User: The target is a short chain dehydrogenase from Paenibacillus, possibly just one domain of it: MDEAMMVVSTGHGEAGKNFVDVLLKRGFAVVVLVHSEEEGEQLQSLGAVTVRYIQEMADRNQLPLEFVVKNAFVFENSLPQCCQDIELCRSLCPQQLYVVSSNRAPVGLVYKGLGATYVIHSRSGDVSFLL

The starting design is a 94-residue minibinder: HSEAEKLKEGFRVLIALRNFLPLFIKAIREGDKELIIQSGNLVLEYVNRARKEKQKEIKKELAKILKKVRKALVELKKKGFDKYFDEEFFKELN

Computed backbone of the complex, before any changes:
């Protein structure tokens, strides 16, 4: 089985897309979970990225076993959506689950309680230093 | 999946509830409409998930959490923020 970096793209800002671009340029295999076809099309234009649609995965079919998730990065869109994204990513058994958040509310314990390994508060959303 | 892993997943739902509830209470006190709606719906979602658990330990802890939820709903109604939710929300959390 191939290893991959996983990104759950946000619907806001450029942080998630820019991070995927950095991962691709550094030679990582990348899987991106997206909420919409428009988001998926934009991410596939960056390069050789595997795109999965979250609604299709929520269909309760067998979880994909085609790759091993090394690190997962959830870019917070909203509190409710981020909670769902964390639980989905956790079910894929990543070695590390990072959440990138700019929420003004004190959400760190909420996200860690759902299974986030680290919650990174970032106004820019730039987490390239983790690589 | 082992029984130990299933028990861990059930307690993870309870941990989430224990973290959502203070956030919900804070939102009510500050009158933050968006946060009230978001955290309130998360409380309901995870209460419903916890109710599906068969483990006696989970059910006991859920009962304690629900007492606190009902106190928060009293404050929600006292401040007039019950308008943000439908009747089903209150029915399911009672």
């Amino acid at each position: 089985m191939d290893e991959a970096m996983m990104v759950v793209s946000t619907g806001h800002g450029e942080a998630g897309k820019n991070f995927v671009d950095v991962l691709l340029k550094r030679g990582f295999a990348v899987v991106v979970l997206v909420h919409s076809e428009e988001e998926g099309e934009q991410l596939q234009s960056l390069g050789a990225v595997t795109v999965r649609y979250i609604q299709e995965m929520a269909d309760r079919n067998q979880l994909p076993l085609e790759f091993v998730v090394k690190n997962a990065f959830v870019f917070e869109n909203s509190l409710p959506q981020c909670c769902q994204d964390i639980e989905l990513c956790r079910s894929l058994c990543p070695q590390q689950l990072y959440v990138v958040s700019s929420n003004r509310a004190p959400v760190g314990l909420v996200y860690k309680g759902l299974g986030a390994t680290y919650v990174i508060h970032s106004r820019s959303g730039d987490v390239s230093f983790l690589l | 999946h082992s029984e130990a892993e299933k028990l861990k997943e059930g307690f993870r739902v309870l941990i989430a509830l224990r973290n959502f509830l203070p956030l919900f209470i804070k939102a009510i006190r500050e009158g933050d409409k968006e946060l009230i709606i978001q955290s309130g719906n998360l409380v309901l979602e995870y209460v419903n998930r916890a109710r599906k658990e068969k483990q006696k330990e989970i059910k006991k802890e859920l009962a304690k959490i629900l007492k606190k939820v009902r106190k928060a709903l009293v404050e929600l109604k006292k401040k007039g923020f019950d308008k943000y939710f439908d009747e089903e929300f209150f029915k399911e959390l009672n």

Where do they meet?

Advisor: The binder's first two helices cover a largely hydrophobic site, including target L79, P80, C83, A105, P106, L109, V110 and L114. Binder E9 forms a salt bridge with target R90, while binder Y46 and R49 engage target E87. All structures and effects on binding here are computed estimates, not measurements.

User: What does Q38E do to the binder?

Advisor: Predicted affinity is much lower. Q38, on helix 2, rests against target L79 and P80, and with glutamate the binder cannot be placed reliably. The two side chains have similar shapes, so the likely cost is a charge beside nonpolar residues.

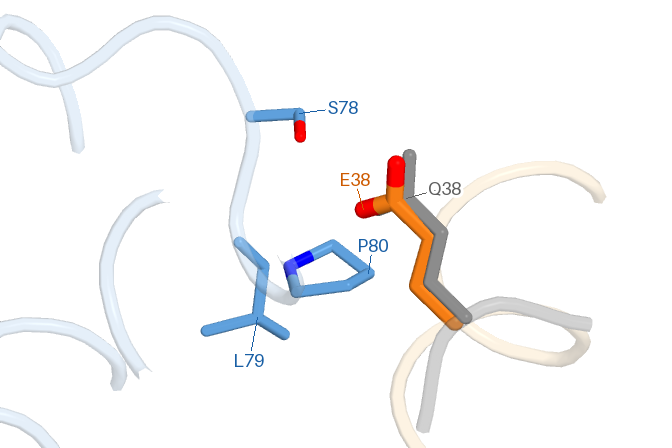
Q38E near target S78, L79 and P80, with the old side chain gray, the new one orange and target residues blue. Throughout, dashed lines are the polar contacts of just the one model drawn; some don't hold up in repeat predictions, and the text doesn't count them.

User: And R49K, on the same helix?

Advisor: It is predicted to be very harmful. Arginine makes a salt bridge with target E87, whereas the lysine variant has no dependable binding position. Lysine keeps the charge, so arginine's reach or its broad hydrogen-bonding tip may be what matters.

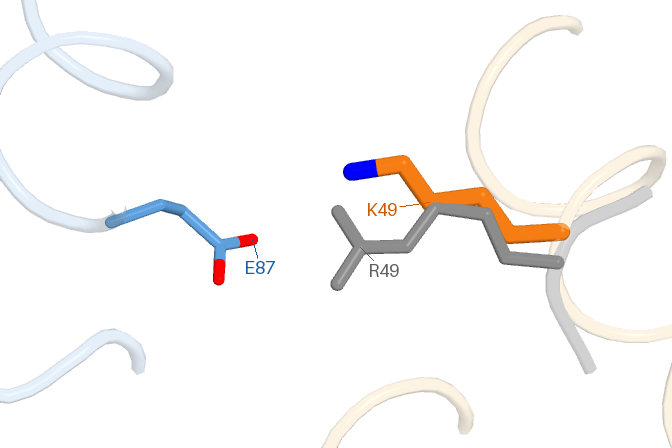
R49K beside target E87.

User: What about F20W, on helix 1?

Advisor: This is computed to be strongly unfavorable. F20 lies against target C83 and V110, and tryptophan leaves the complex uncertain. Its double ring is probably too bulky for that space.

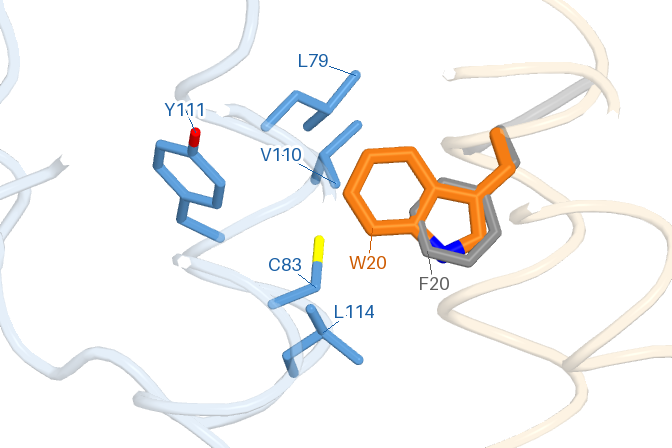
F20W overlaid on the earlier pose, with target L79, C83, V110, Y111 and L114.

User: How does N19Y/Q38E fare?

Advisor: Predicted affinity is lower. N19, on helix 1, touches target L109 and V110 and hydrogen bonds to the L109 backbone. In the variant the binder shifts, and neither new residue holds a consistent contact. Binder L23 gains target V110, but binder L35 and Y46 lose target A105 and L114, respectively. Losing the hydrogen bond may contribute, though this step does not isolate N19Y.

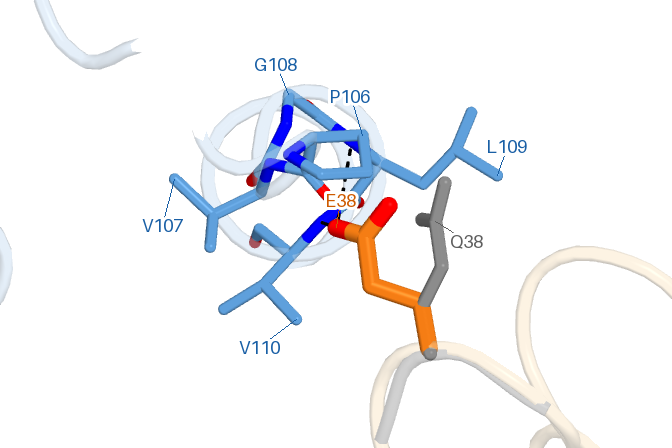
Q38E with the old binder overlaid on the new pose, near target P106 through V110.

User: And L23Y/Q38L?

Advisor: The pair is predicted to be very harmful, so the starting sequence remains the working design. L23, on helix 1, meets target P106, and binder Q38 meets target L79 and P80. The variant gives no trustworthy arrangement to compare, and either substitution could be responsible.

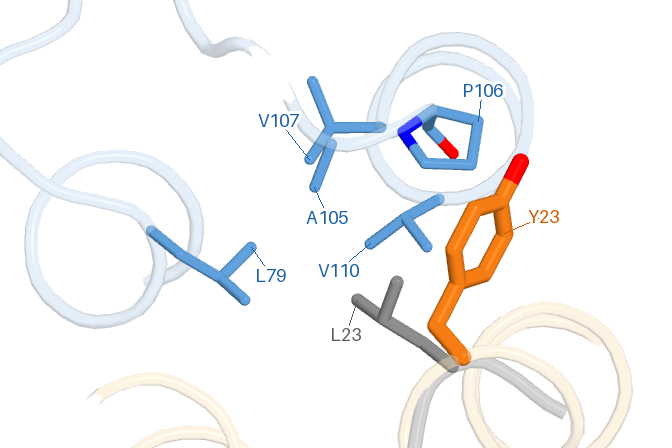
L23Y overlaid on the earlier pose, with target L79, A105, P106, V107 and V110.

User: What happens with K26Y?

Advisor: Predicted affinity is much higher, and this becomes the working design. On helix 1, lysine touches only target P106, while tyrosine covers A105 too. An aromatic face plausibly suits the proline ring and alanine methyl of this loop. Binder L23 also gains target L79 and V110, although binder L42 loses target P80 and C83.

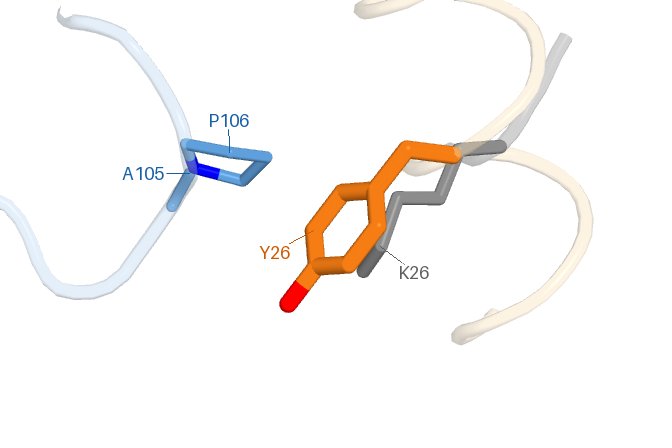
K26Y beside target A105 and P106.

User: What does adding A16N do?

Advisor: It is computed to be highly unfavorable. A16, on helix 1, only grazes target L114, and with asparagine no reliable complex emerges. A larger, polar group may crowd that leucine without finding a hydrogen-bond partner. A light contact need not mean spare room.

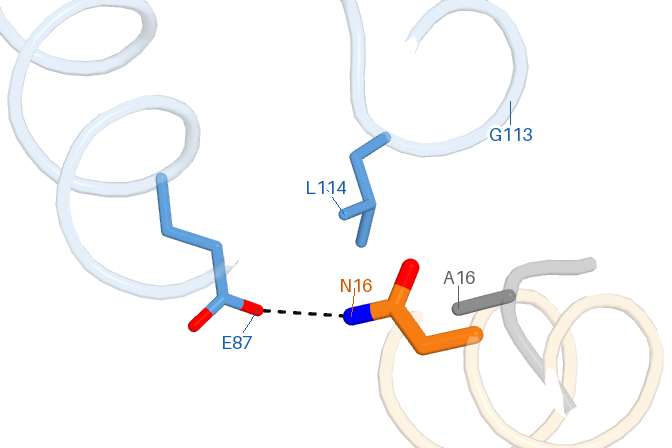
A16N near target E87, G113 and L114.

User: How about I15T/F20Y?

Advisor: Predicted affinity is far lower. On helix 1, I15 lies over target G113, and binder F20 contacts target C83, V110 and L114. After the change, the binder's placement is uncertain. Both substitutions bring a hydroxyl into nonpolar contacts, which may be costly, but their effects cannot be separated.

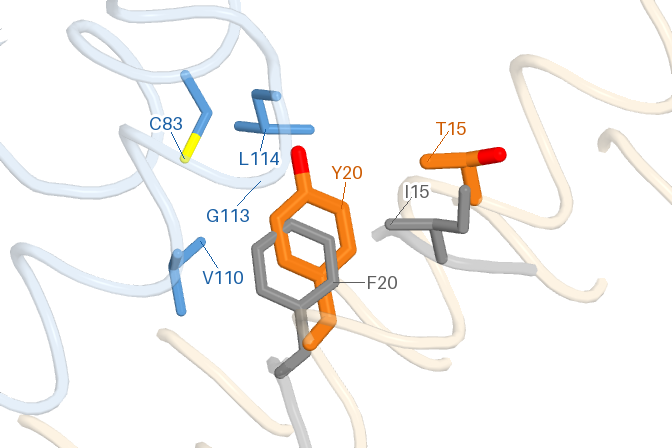
I15T/F20Y with target C83, V110, G113 and L114.

User: And Y26M?

Advisor: This step is predicted to be very harmful. Methionine keeps target P106 but loses A105. Binder N19 also loses its packing and hydrogen bond with target L109, and binder L23 parts from target L79. The ring may therefore help seat a whole stretch of helix 1 in a way a flexible chain does not.

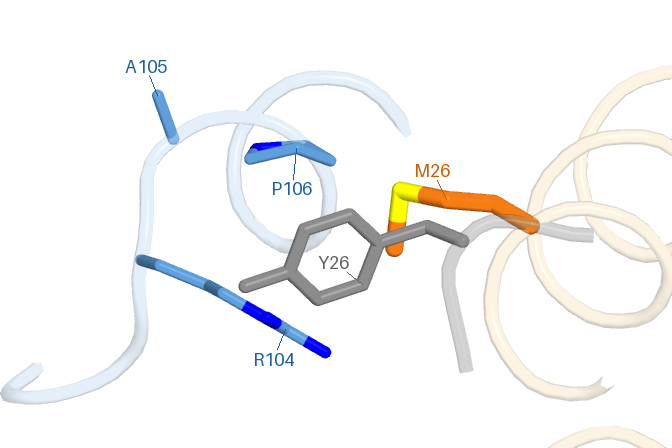
Y26M beside target R104, A105 and P106.

User: What does Q38W give?

Advisor: Much lower predicted affinity. In the working design Q38 touches target P80, and the tryptophan variant finds no convincing position. Bulk may be the trouble here, as charge may be for glutamate.

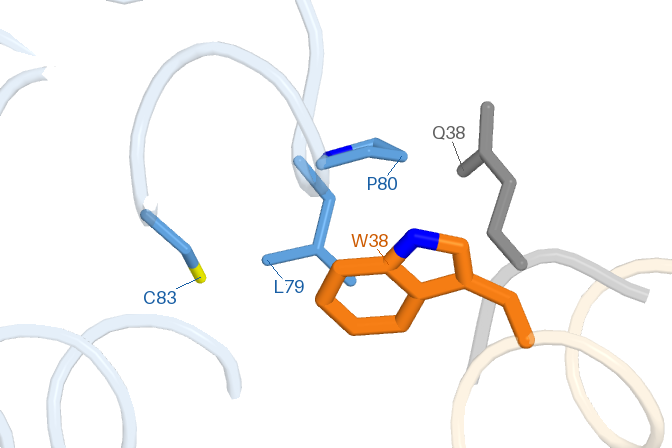
Q38W near target L79, P80 and C83.

User: What about F20L/Y26W?

Advisor: The pair is computed to be favorable, and both substitutions enter the working design. L20 keeps target V110 but gives up phenylalanine's contacts with C83 and L114. W26 covers target A105 and P106, as tyrosine does, and binder L23 gains target V107. The smaller leucine might let helix 1 settle better, but this step alone cannot assign the credit.

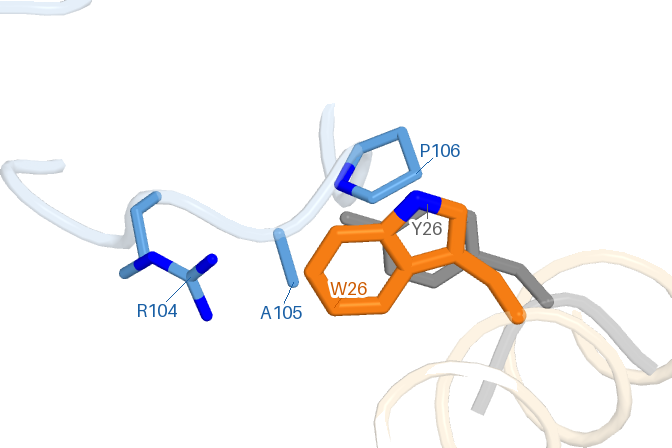
Y26W beside target R104, A105 and P106.

User: And W26Y, keeping L20?

Advisor: Predicted affinity is about the same, and the working design keeps W26. Either ring covers target A105 and P106, and with tyrosine binder L35 also touches A105. Since the rings are nearly interchangeable here, F20L probably supplies most of the previous gain.

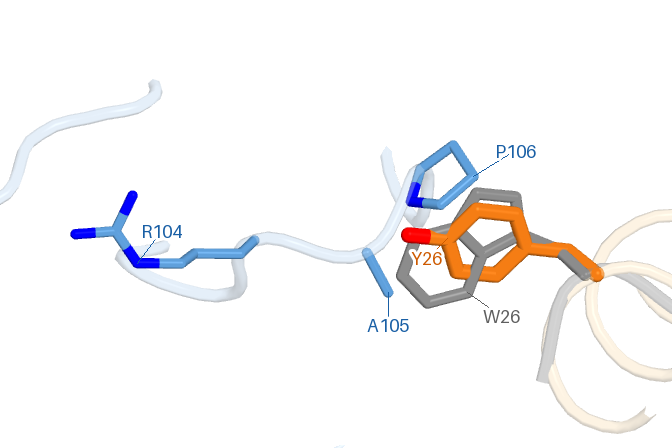
W26Y beside target R104, A105 and P106.

User: What does A63E do?

Advisor: It is predicted to be harmless but brings no gain, so it is not kept. Position 63 is on helix 3, and neither residue consistently touches the target, which probably explains the tolerance.

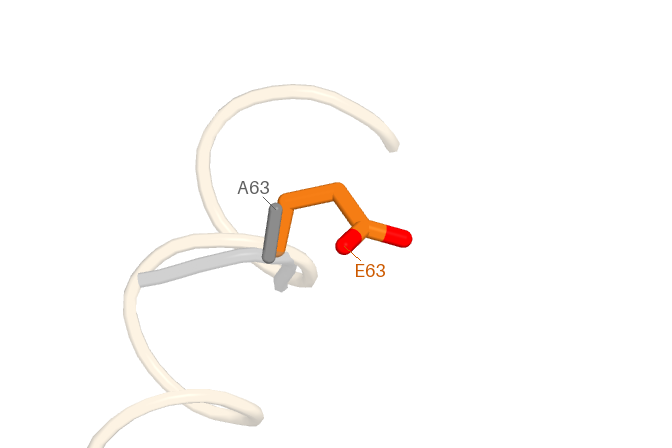
A63E, with no target residue close enough to draw.

User: How does W26L fare?

Advisor: Predicted affinity is lower. Leucine holds target P106 but loses A105, and binder L23 loses target L79 and V110. A new salt bridge between binder D32 and target R104 apparently does not compensate. As with methionine, being hydrophobic seems insufficient without a broad ring.

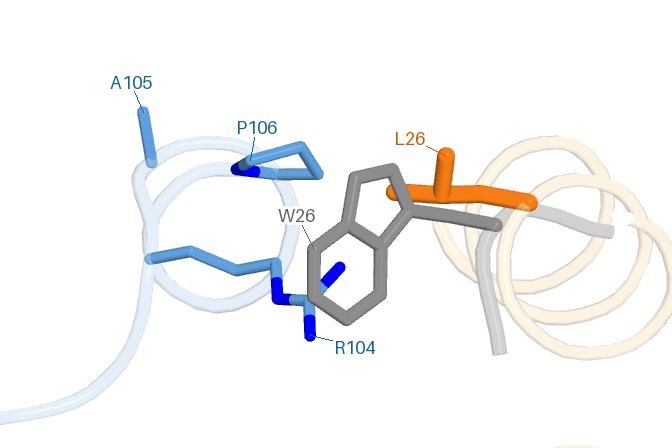
W26L beside target R104, A105 and P106.

User: And I25K?

Advisor: It is computed to be roughly neutral and is not carried forward. Although position 25 adjoins W26 on helix 1, neither isoleucine nor lysine keeps a contact with the target, so the charge can presumably stay in water.

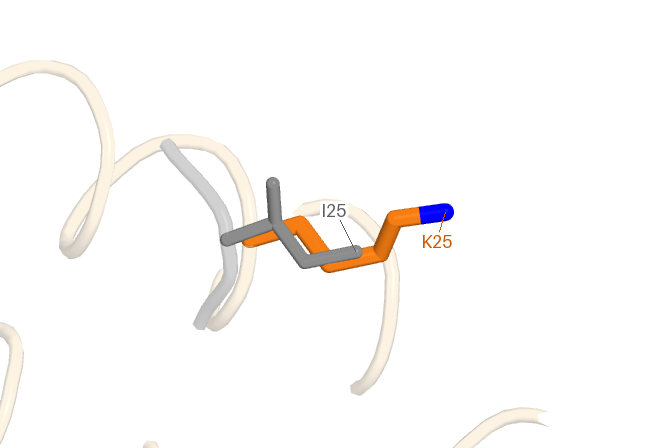
I25K, with no target residue close enough to draw.

User: What about Y46M?

Advisor: It is predicted to be very harmful. Y46, on helix 2, hydrogen bonds to target E87 and leans on L114. Methionine loses that bond and only brushes L114. Tyrosine seems suited to this boundary, offering a hydroxyl to the acid and a ring to the leucine.

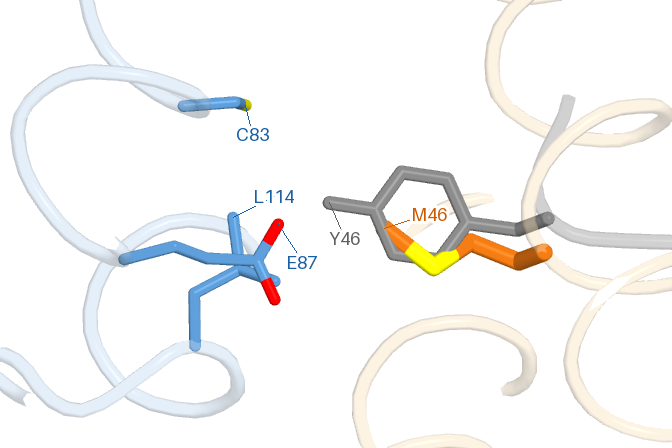
Y46M near target C83, E87 and L114.

User: Which design comes out best overall?

Advisor: The starting design with F20L/K26W, which has much higher predicted affinity than the start and a confidently modelled interface: HSEAEKLKEGFRVLIALRNLLPLFIWAIREGDKELIIQSGNLVLEYVNRARKEKQKEIKKELAKILKKVRKALVELKKKGFDKYFDEEFFKELN

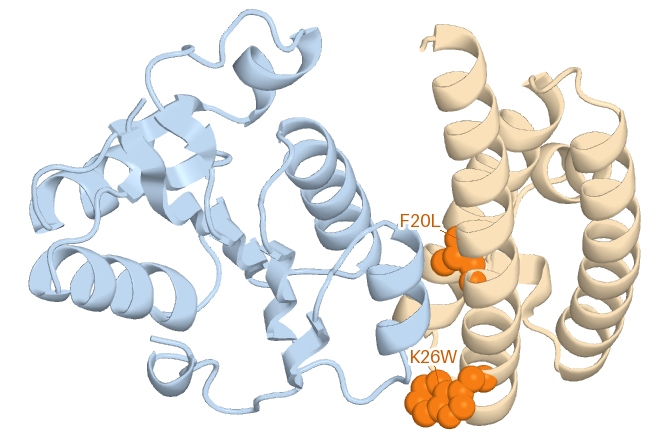
The whole final complex, with the target pale blue, the binder pale orange and the F20L/K26W side chains as orange spheres.

User: What does this target want from a binder?

Advisor: The predictions favor an aromatic ring, tryptophan or tyrosine, at binder position 26 over target A105 and P106. Lysine, methionine and leucine all do less well there. At position 20, against target V110, leucine appears preferable to phenylalanine, and tryptophan is strongly disfavored. Between them, binder L23 spans target L79, P106, V107 and V110. Binder N19 bonds to the target L109 backbone, and binder I15 and L42 add packing, though none of these residues is changed alone.

On helix 2, the predictions favor keeping Y46 and R49 as partners for target E87, and glutamine at 38 beside target P80. They argue against glutamate or tryptophan at 38, asparagine in place of the small A16, and even the conservative R49K. New charges appear tolerated away from the interface, at binder positions 25 and 63, but bring no predicted gain.